Side-chain replacements in a nanobody modelled against an S1 motif domain

The target was the S1 motif domain of small ribosomal subunit protein bS1c from Porphyra purpurea: DSLLDVRIKGFNKGGMIVNLEGISGFVPNSHLNNFSKNTSSTNKFIKLKLLNVEEKSNNLILSHR

The starting binder was a nanobody (VHH): QVQLQESGGGLVQPGGSLRLSCAASGSTSSIDYTGWYRQVPGKERELVATINRNDNPIFADSARGRFTISRGNAKNTVYLQMNNLKPEDTAVYYCWSFIASSRTPHTWGQGTQVTVSS

Predicted starting complex, target first:
């Protein structure tokens, strides 16, 4: 699977909040291998893999692993 | 691969309506999202609306309440119904498709001009 360029929007207790072309996404903590949470990362792009689309909620689940 | 063709753009008076169509061909059964984005020259392309495999839509705030997105009976065409159009809706509207499993996951159409002018 290809890597997607997504924009970092912020972090919560469970992981990292991202945005792909206006669509909300989330990277769980267990999938943030080697990534340090840092508020200065907000609005920077990061390459992630798509794990799942939660179709009823239109939420993307992604991975940095 | 997917190819996208937009149609339905044009000139309309404020308060009017237009229906944009996006016809997809190729590997269309693999598409996770189809959507509409718009771009004013000199600005970033912005989301208008998307629809996923289950016909669940996402709308930008600027579109909510005025626009609807739907899929045609043949399932390879997506429509954007735009009502109560305003001059600020003037832009080139692009169809977008997304296939998460593809090496080239994003496909963009060529764009169709929508002009809302008194």

The site combined a nonpolar strand surface (target Leu4, Leu20, Ile23, Leu50, Val53 and Leu60) with polar neighbours, including Glu21, Glu55 and Asn58. In the starting model, the binder's CDR1 and CDR3 loops covered the nonpolar surface, CDR2 hydrogen-bonded to Glu55 and Asn58, and framework residues met Glu21 and Gly22.

All structures and binding effects described here were computed, and none was measured. Each variant was compared with its parent, the best design up to that point. Residues are numbered sequentially along each chain, without an antibody numbering scheme, and every replacement was in the binder.

(1) N56Y replaced a CDR2 asparagine that hydrogen-bonded to the backbone of target Glu55 and, through its own backbone, to Asn58. The change was predicted to be tolerated, and the parent was retained. Tyr56 gave up the Glu55 bond, kept the Asn58 bond and lay against target Lys56, which may have compensated. Binder Arg53 also formed a salt bridge with Glu55, while binder Asp32 came close to that like-charged residue.

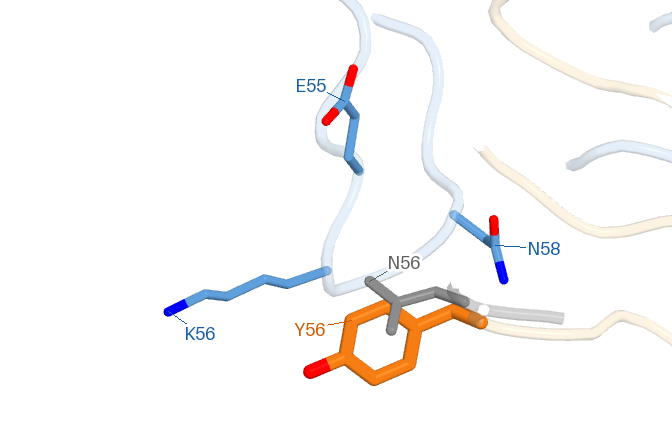
N56Y near target Glu55, Lys56 and Asn58, with the old side chain gray, the new one orange and target residues blue. The close-ups each come from a single predicted structure, whose polar contacts are dashed; only those that persist from model to model count as bonds in the text.

(2) N56D put a carboxylate in place of the same amide, the partner of the Glu55 backbone. The modelled interaction got weaker, and the variant could not be placed reliably on the target. Aspartate resembles asparagine in shape, but its side chain cannot donate that hydrogen bond and was probably repelled by Glu55.

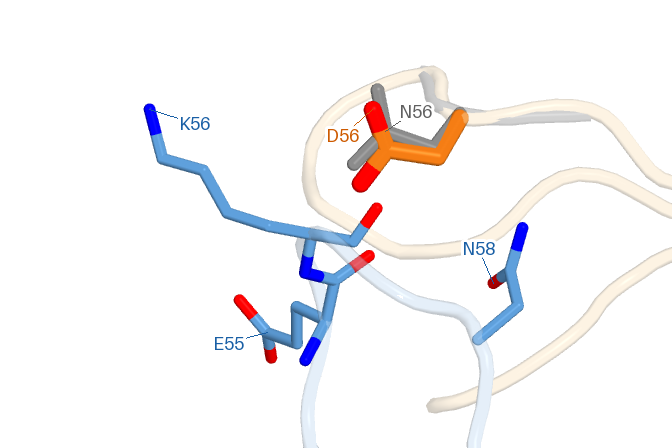
N56D overlaid on the parent's pose, with target Glu55, Lys56 and Asn58.

(3) In I58S, serine replaced a CDR2 isoleucine that rested against target Ile23 and Asn58. This was predicted to be damaging. No dependable binding arrangement emerged, plausibly because a small polar side chain could not cover Ile23 as the branched hydrocarbon had.

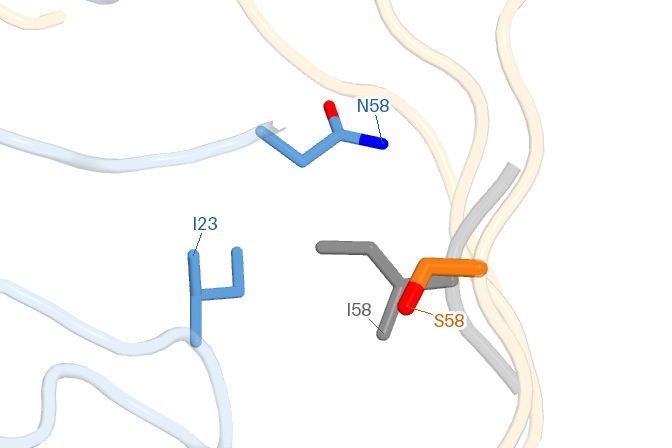
I58S superimposed on the parent's pose beside target Ile23 and Asn58.

(4) N56S shortened the residue that bonded to target Glu55 and Asn58. Predicted binding was essentially unchanged, and Asn56 stayed. Ser56 hydrogen-bonded to Asn58 only. Since tyrosine had also been accepted, the bond to the Glu55 backbone appeared dispensable, pointing to charge as the problem with aspartate.

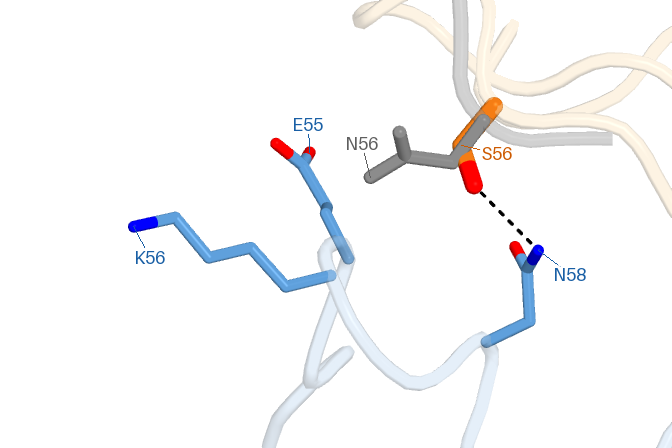
N56S with target Glu55, Lys56 and Asn58.

(5) R53E reversed the charge of a CDR2 residue that only grazed target Glu55 in the parent. The replacement was predicted to be harmful and left the binder's placement uncertain. It probably turned an attraction to Glu55 into a repulsion, an effect that needs no close contact.

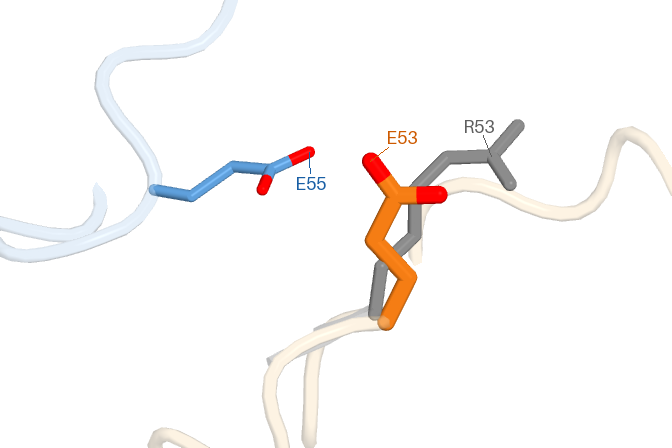
R53E laid over the parent's pose near target Glu55.

(6) Binder Asn54, in CDR2, hydrogen-bonded to target Glu55, and N54E exchanged it for glutamate. A weaker modelled interaction resulted, with no well-defined complex. The likely cause was that a hydrogen-bond donor had given way to a negative charge facing another acid.

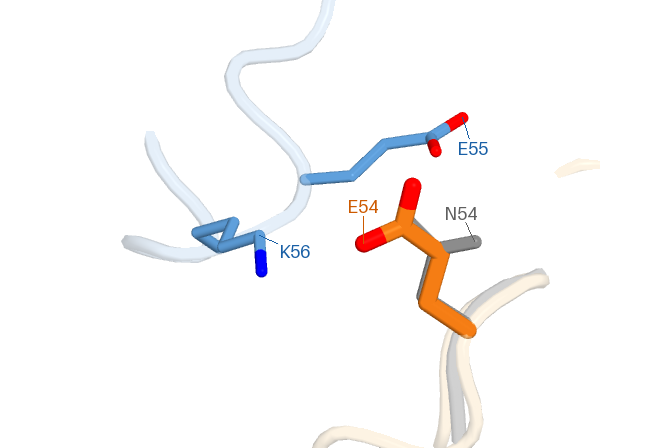
N54E on the parent's pose, with target Glu55 and Lys56.

(7) T50A trimmed a CDR2 threonine that had no persistent contact with the target. The prediction was that this would be damaging, and no reliable pose was found. Direct contacts did not explain the result, although Thr50 may have supported neighbouring binder residues.

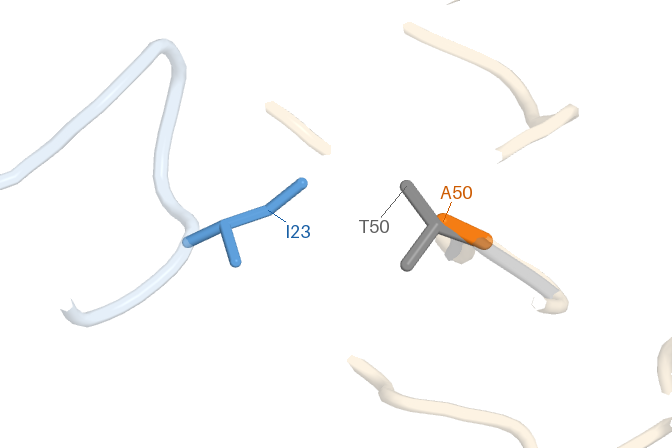
T50A overlaid on the parent's pose near target Ile23.

(8) N52Y introduced an aromatic ring where a CDR2 asparagine hydrogen-bonded to target Asn58 and the Glu55 backbone. The modelled interaction became weaker and its geometry uncertain. The compact amide seemed suited to linking these groups, whereas tyrosine was probably too large and held its polar group too far out.

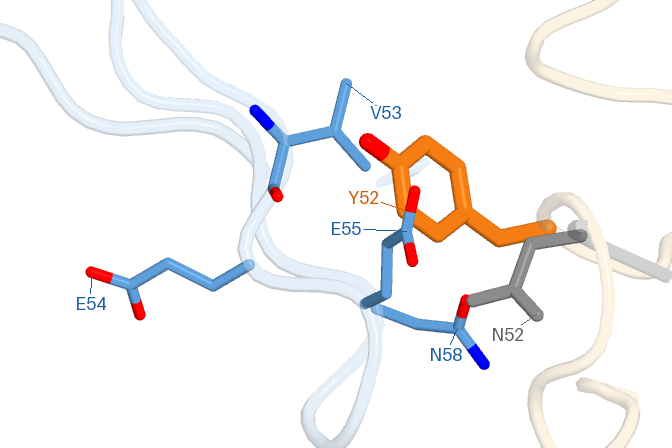
N52Y superimposed on the parent's pose, with target Val53, Glu54, Glu55 and Asn58.

(9) A100I enlarged a CDR3 alanine that touched target Leu50. It was predicted to be harmful, and the complex was no longer modelled with confidence. Although isoleucine suits a leucine partner chemically, its branching may have crowded the contact or altered the loop.

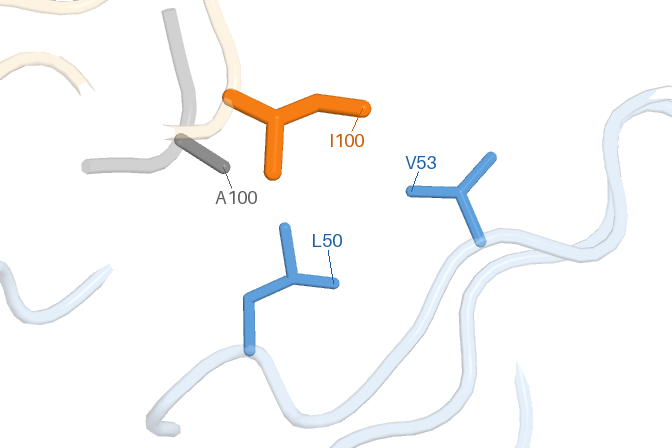
A100I beside target Leu50 and Val53.

(10) With Y33R, arginine took the place of a CDR1 tyrosine lying against target Ile23, Val53 and Leu60. The modelled interaction got weaker, and no trustworthy pose remained. Removing a broad ring and bringing a charge onto this nonpolar surface probably both counted against it.

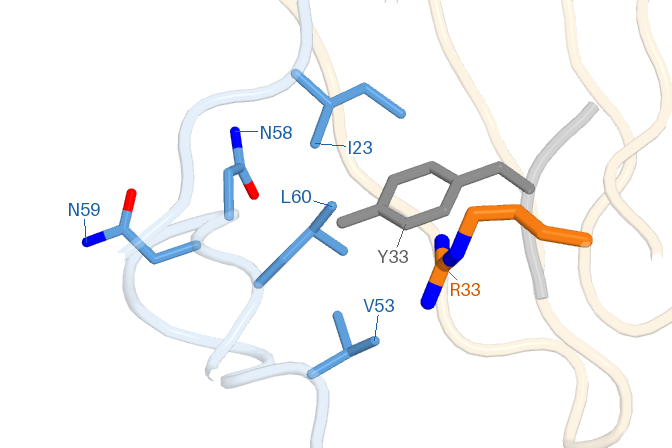
Y33R with target Ile23, Val53, Asn58, Asn59 and Leu60.

(11) P57E replaced a CDR2 proline whose backbone hydrogen-bonded to target Asn58. This variant was predicted to be damaging and had no settled position on the target. Glutamate could in principle make the same backbone bond, so lost rigidity or added negative charge was a likelier cause.

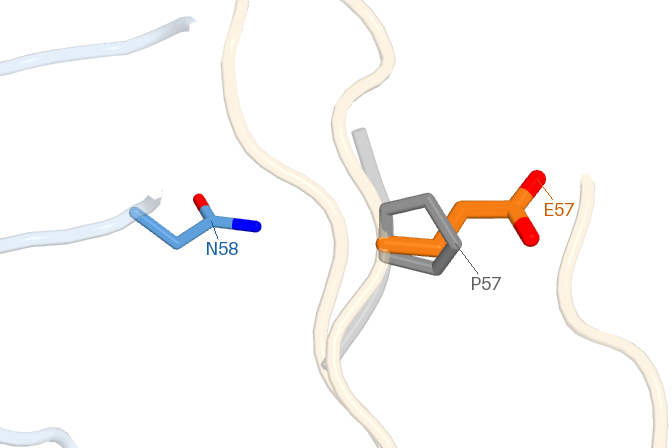
P57E laid onto the parent's pose next to target Asn58.

(12) D32Y substituted tyrosine for a CDR1 aspartate that lacked any lasting target contact. The change was predicted to be strongly advantageous, and this variant became the parent. Tyr32 packed against target Val53, taking over from binder Tyr33, which now met Asn58. Binder Arg53 formed a salt bridge with Glu55 and Phe98 reached Leu60, while the Pro57 bond to Asn58 and the Ala100 contact with Leu50 disappeared. The gain plausibly came from both covering nonpolar surface and removing an acid near Glu55, though the two could not be separated.

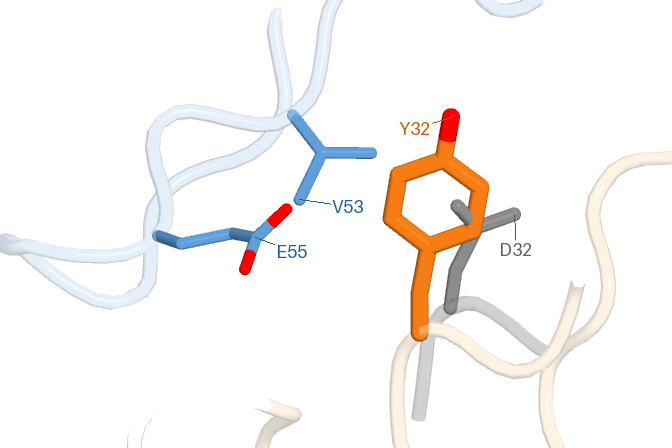
D32Y with target Val53 and Glu55.

(13) T104V exchanged a hydroxyl for a methyl group at a CDR3 position with no consistent target contact. It was predicted to be harmless but no improvement, so Thr104 was kept. Val104 only brushed target Ser2 and apparently had little surface to bury.

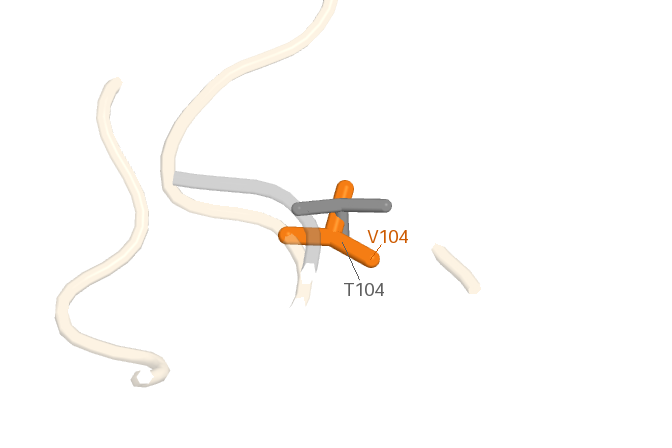
T104V, with no target residue near enough to be drawn.

(14) R53K kept the positive charge of the CDR2 residue that now formed a salt bridge with target Glu55. The modelled interaction got much weaker. Lys53 still made the salt bridge, but binder Asn54 and Asn56 lost their hydrogen bonds to Glu55, and framework Leu47 left Gly22. Charge alone was evidently insufficient; the longer reach and flat guanidinium group of arginine may have held the surrounding contacts in register.

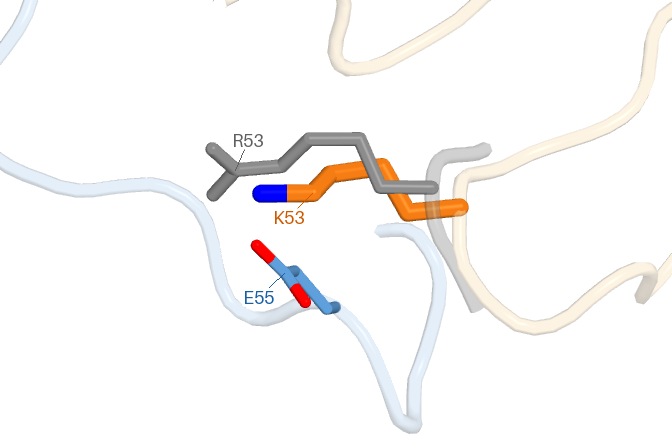
R53K beside target Glu55.

(15) F98L replaced a CDR3 phenylalanine seated among target Leu4, Leu20, Leu50 and Leu60. The replacement was predicted to be helpful and was carried forward alongside D32Y. Leu98 touched the same leucines, while binder Tyr32 gained contact with Leu50, Asn52 with Glu55 and His106 with Leu4. A salt bridge from binder Arg45 to Glu21 and a backbone hydrogen bond from Ser102 to Ser2 were lost. The smaller, still nonpolar side chain may have let its neighbours settle closer.

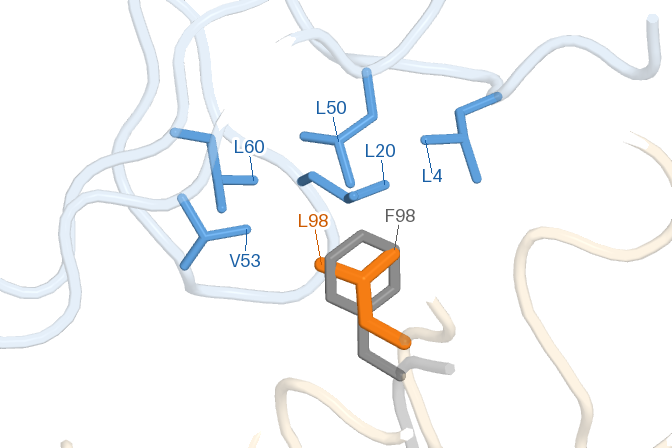
F98L among target Leu4, Leu20, Leu50, Val53 and Leu60.

(16) L98H placed an imidazole ring at the position contacting that same leucine cluster. It was predicted to be severely damaging, with no credible pose. Both phenylalanine and leucine had been accommodated, so polarity was the probable cause: histidine's ring nitrogens would find no hydrogen-bond partners among leucine side chains.

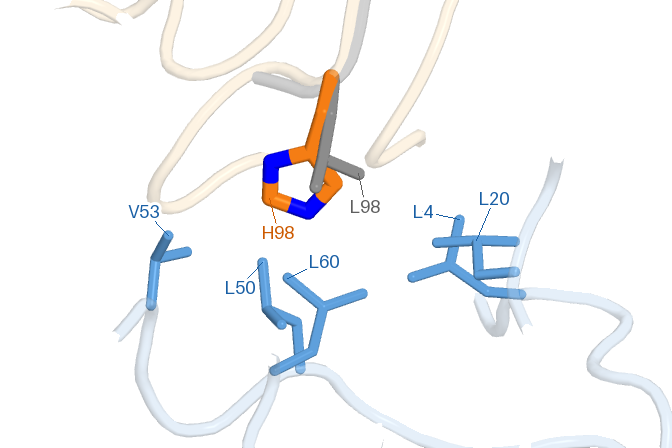
L98H overlaid on the parent's pose, with target Leu4, Leu20, Leu50, Val53 and Leu60.

(17) N56Y was tested in the current parent, where Asn56 hydrogen-bonded to the backbone of target Glu55. The modelled interaction stayed about the same, and the replacement was not adopted. Tyr56 lay against target Glu55 and Lys56, again seeming to trade a hydrogen bond for packing of similar value.

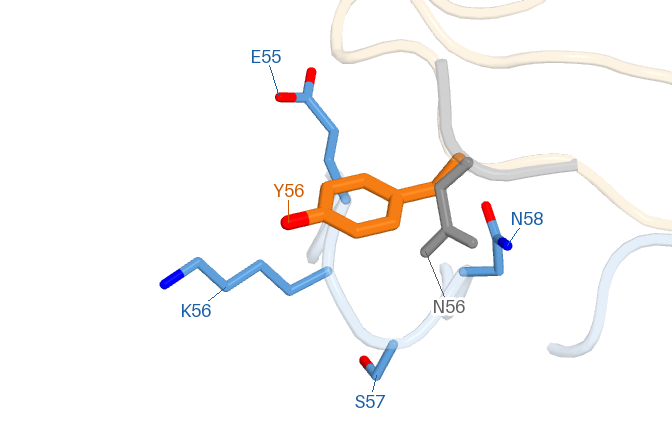
N56Y with target Glu55, Lys56, Ser57 and Asn58.

(18) S102T added a methyl group to a CDR3 serine that, in this parent, touched target Asp1 and shared a backbone-to-backbone hydrogen bond with Ser2. The change was predicted to be tolerated without benefit, and Ser102 remained. Thr102 made only glancing contact with those residues, suggesting that the target's N-terminus contributed little.

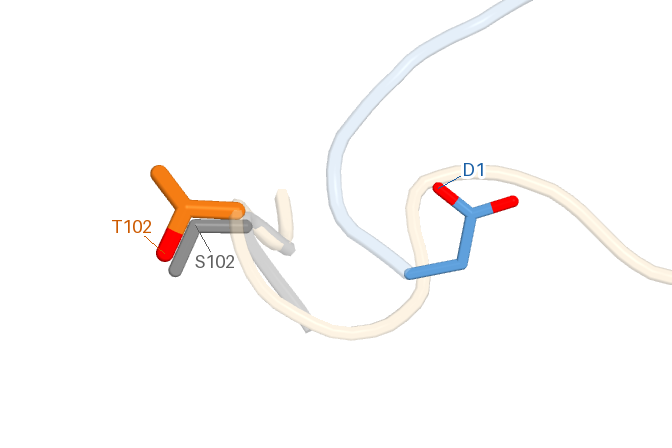
S102T near target Asp1.

(19) R53F put an uncharged ring in place of the arginine that both packed against target Glu55 and formed a salt bridge with it. This was predicted to be very harmful. Phe53 preserved the packing but not the salt bridge, and binder Asn52 lost its packing and hydrogen bond with Glu55. A new bond from Tyr33 to the Asn58 backbone did not make up the difference. With the glutamate and lysine results, this suggested that the position needed both the charge and the shape of arginine.

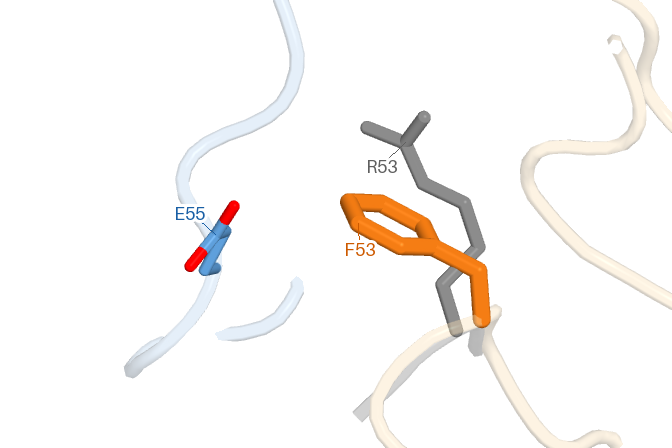
R53F beside target Glu55.

The best design carried D32Y and F98L. Its interface was modelled with confidence, and it was predicted to bind much more strongly than the starting nanobody: QVQLQESGGGLVQPGGSLRLSCAASGSTSSIYYTGWYRQVPGKERELVATINRNDNPIFADSARGRFTISRGNAKNTVYLQMNNLKPEDTAVYYCWSLIASSRTPHTWGQGTQVTVSS

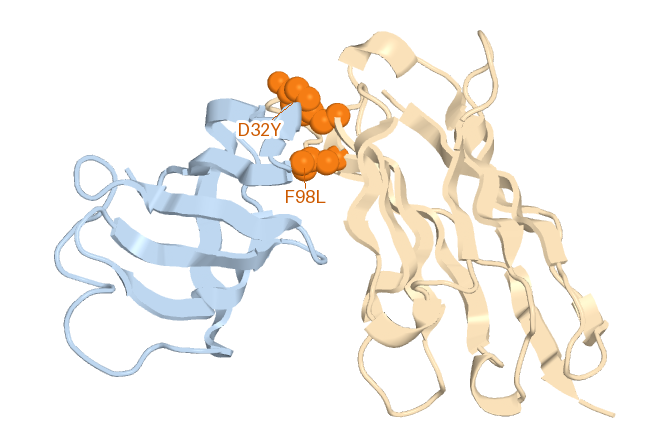
The final complex, with the target pale blue, the binder pale orange and the side chains that differ from the start as orange spheres.

Overall, the predictions favored close nonpolar cover of the target's strand surface. Binder position 98 was best served by leucine against Leu4, Leu20, Leu50 and Leu60, and position 32 by tyrosine over Leu50 and Val53. Tyr33 and Ile58 supplied uncharged bulk over Ile23 and beside Asn58. Binder Trp96 also covered Leu20 and Ile23, framework Tyr37 and Trp108 met Glu21, and framework Glu44 paired with Arg7, but these positions were not varied.

Around target Glu55 and Asn58, the predictions favored arginine at binder position 53 and a compact amide at 52, with asparagine at 54 and proline at 57 preferred to glutamate. Position 56 accepted the neutral residues tried, and 102 and 104 allowed conservative changes. The models argued against acids in CDR2, against polar or charged replacements at 33, 58 and 98, against added bulk at 52 and 100, and against trimming Thr50 or exchanging Arg53, even for lysine.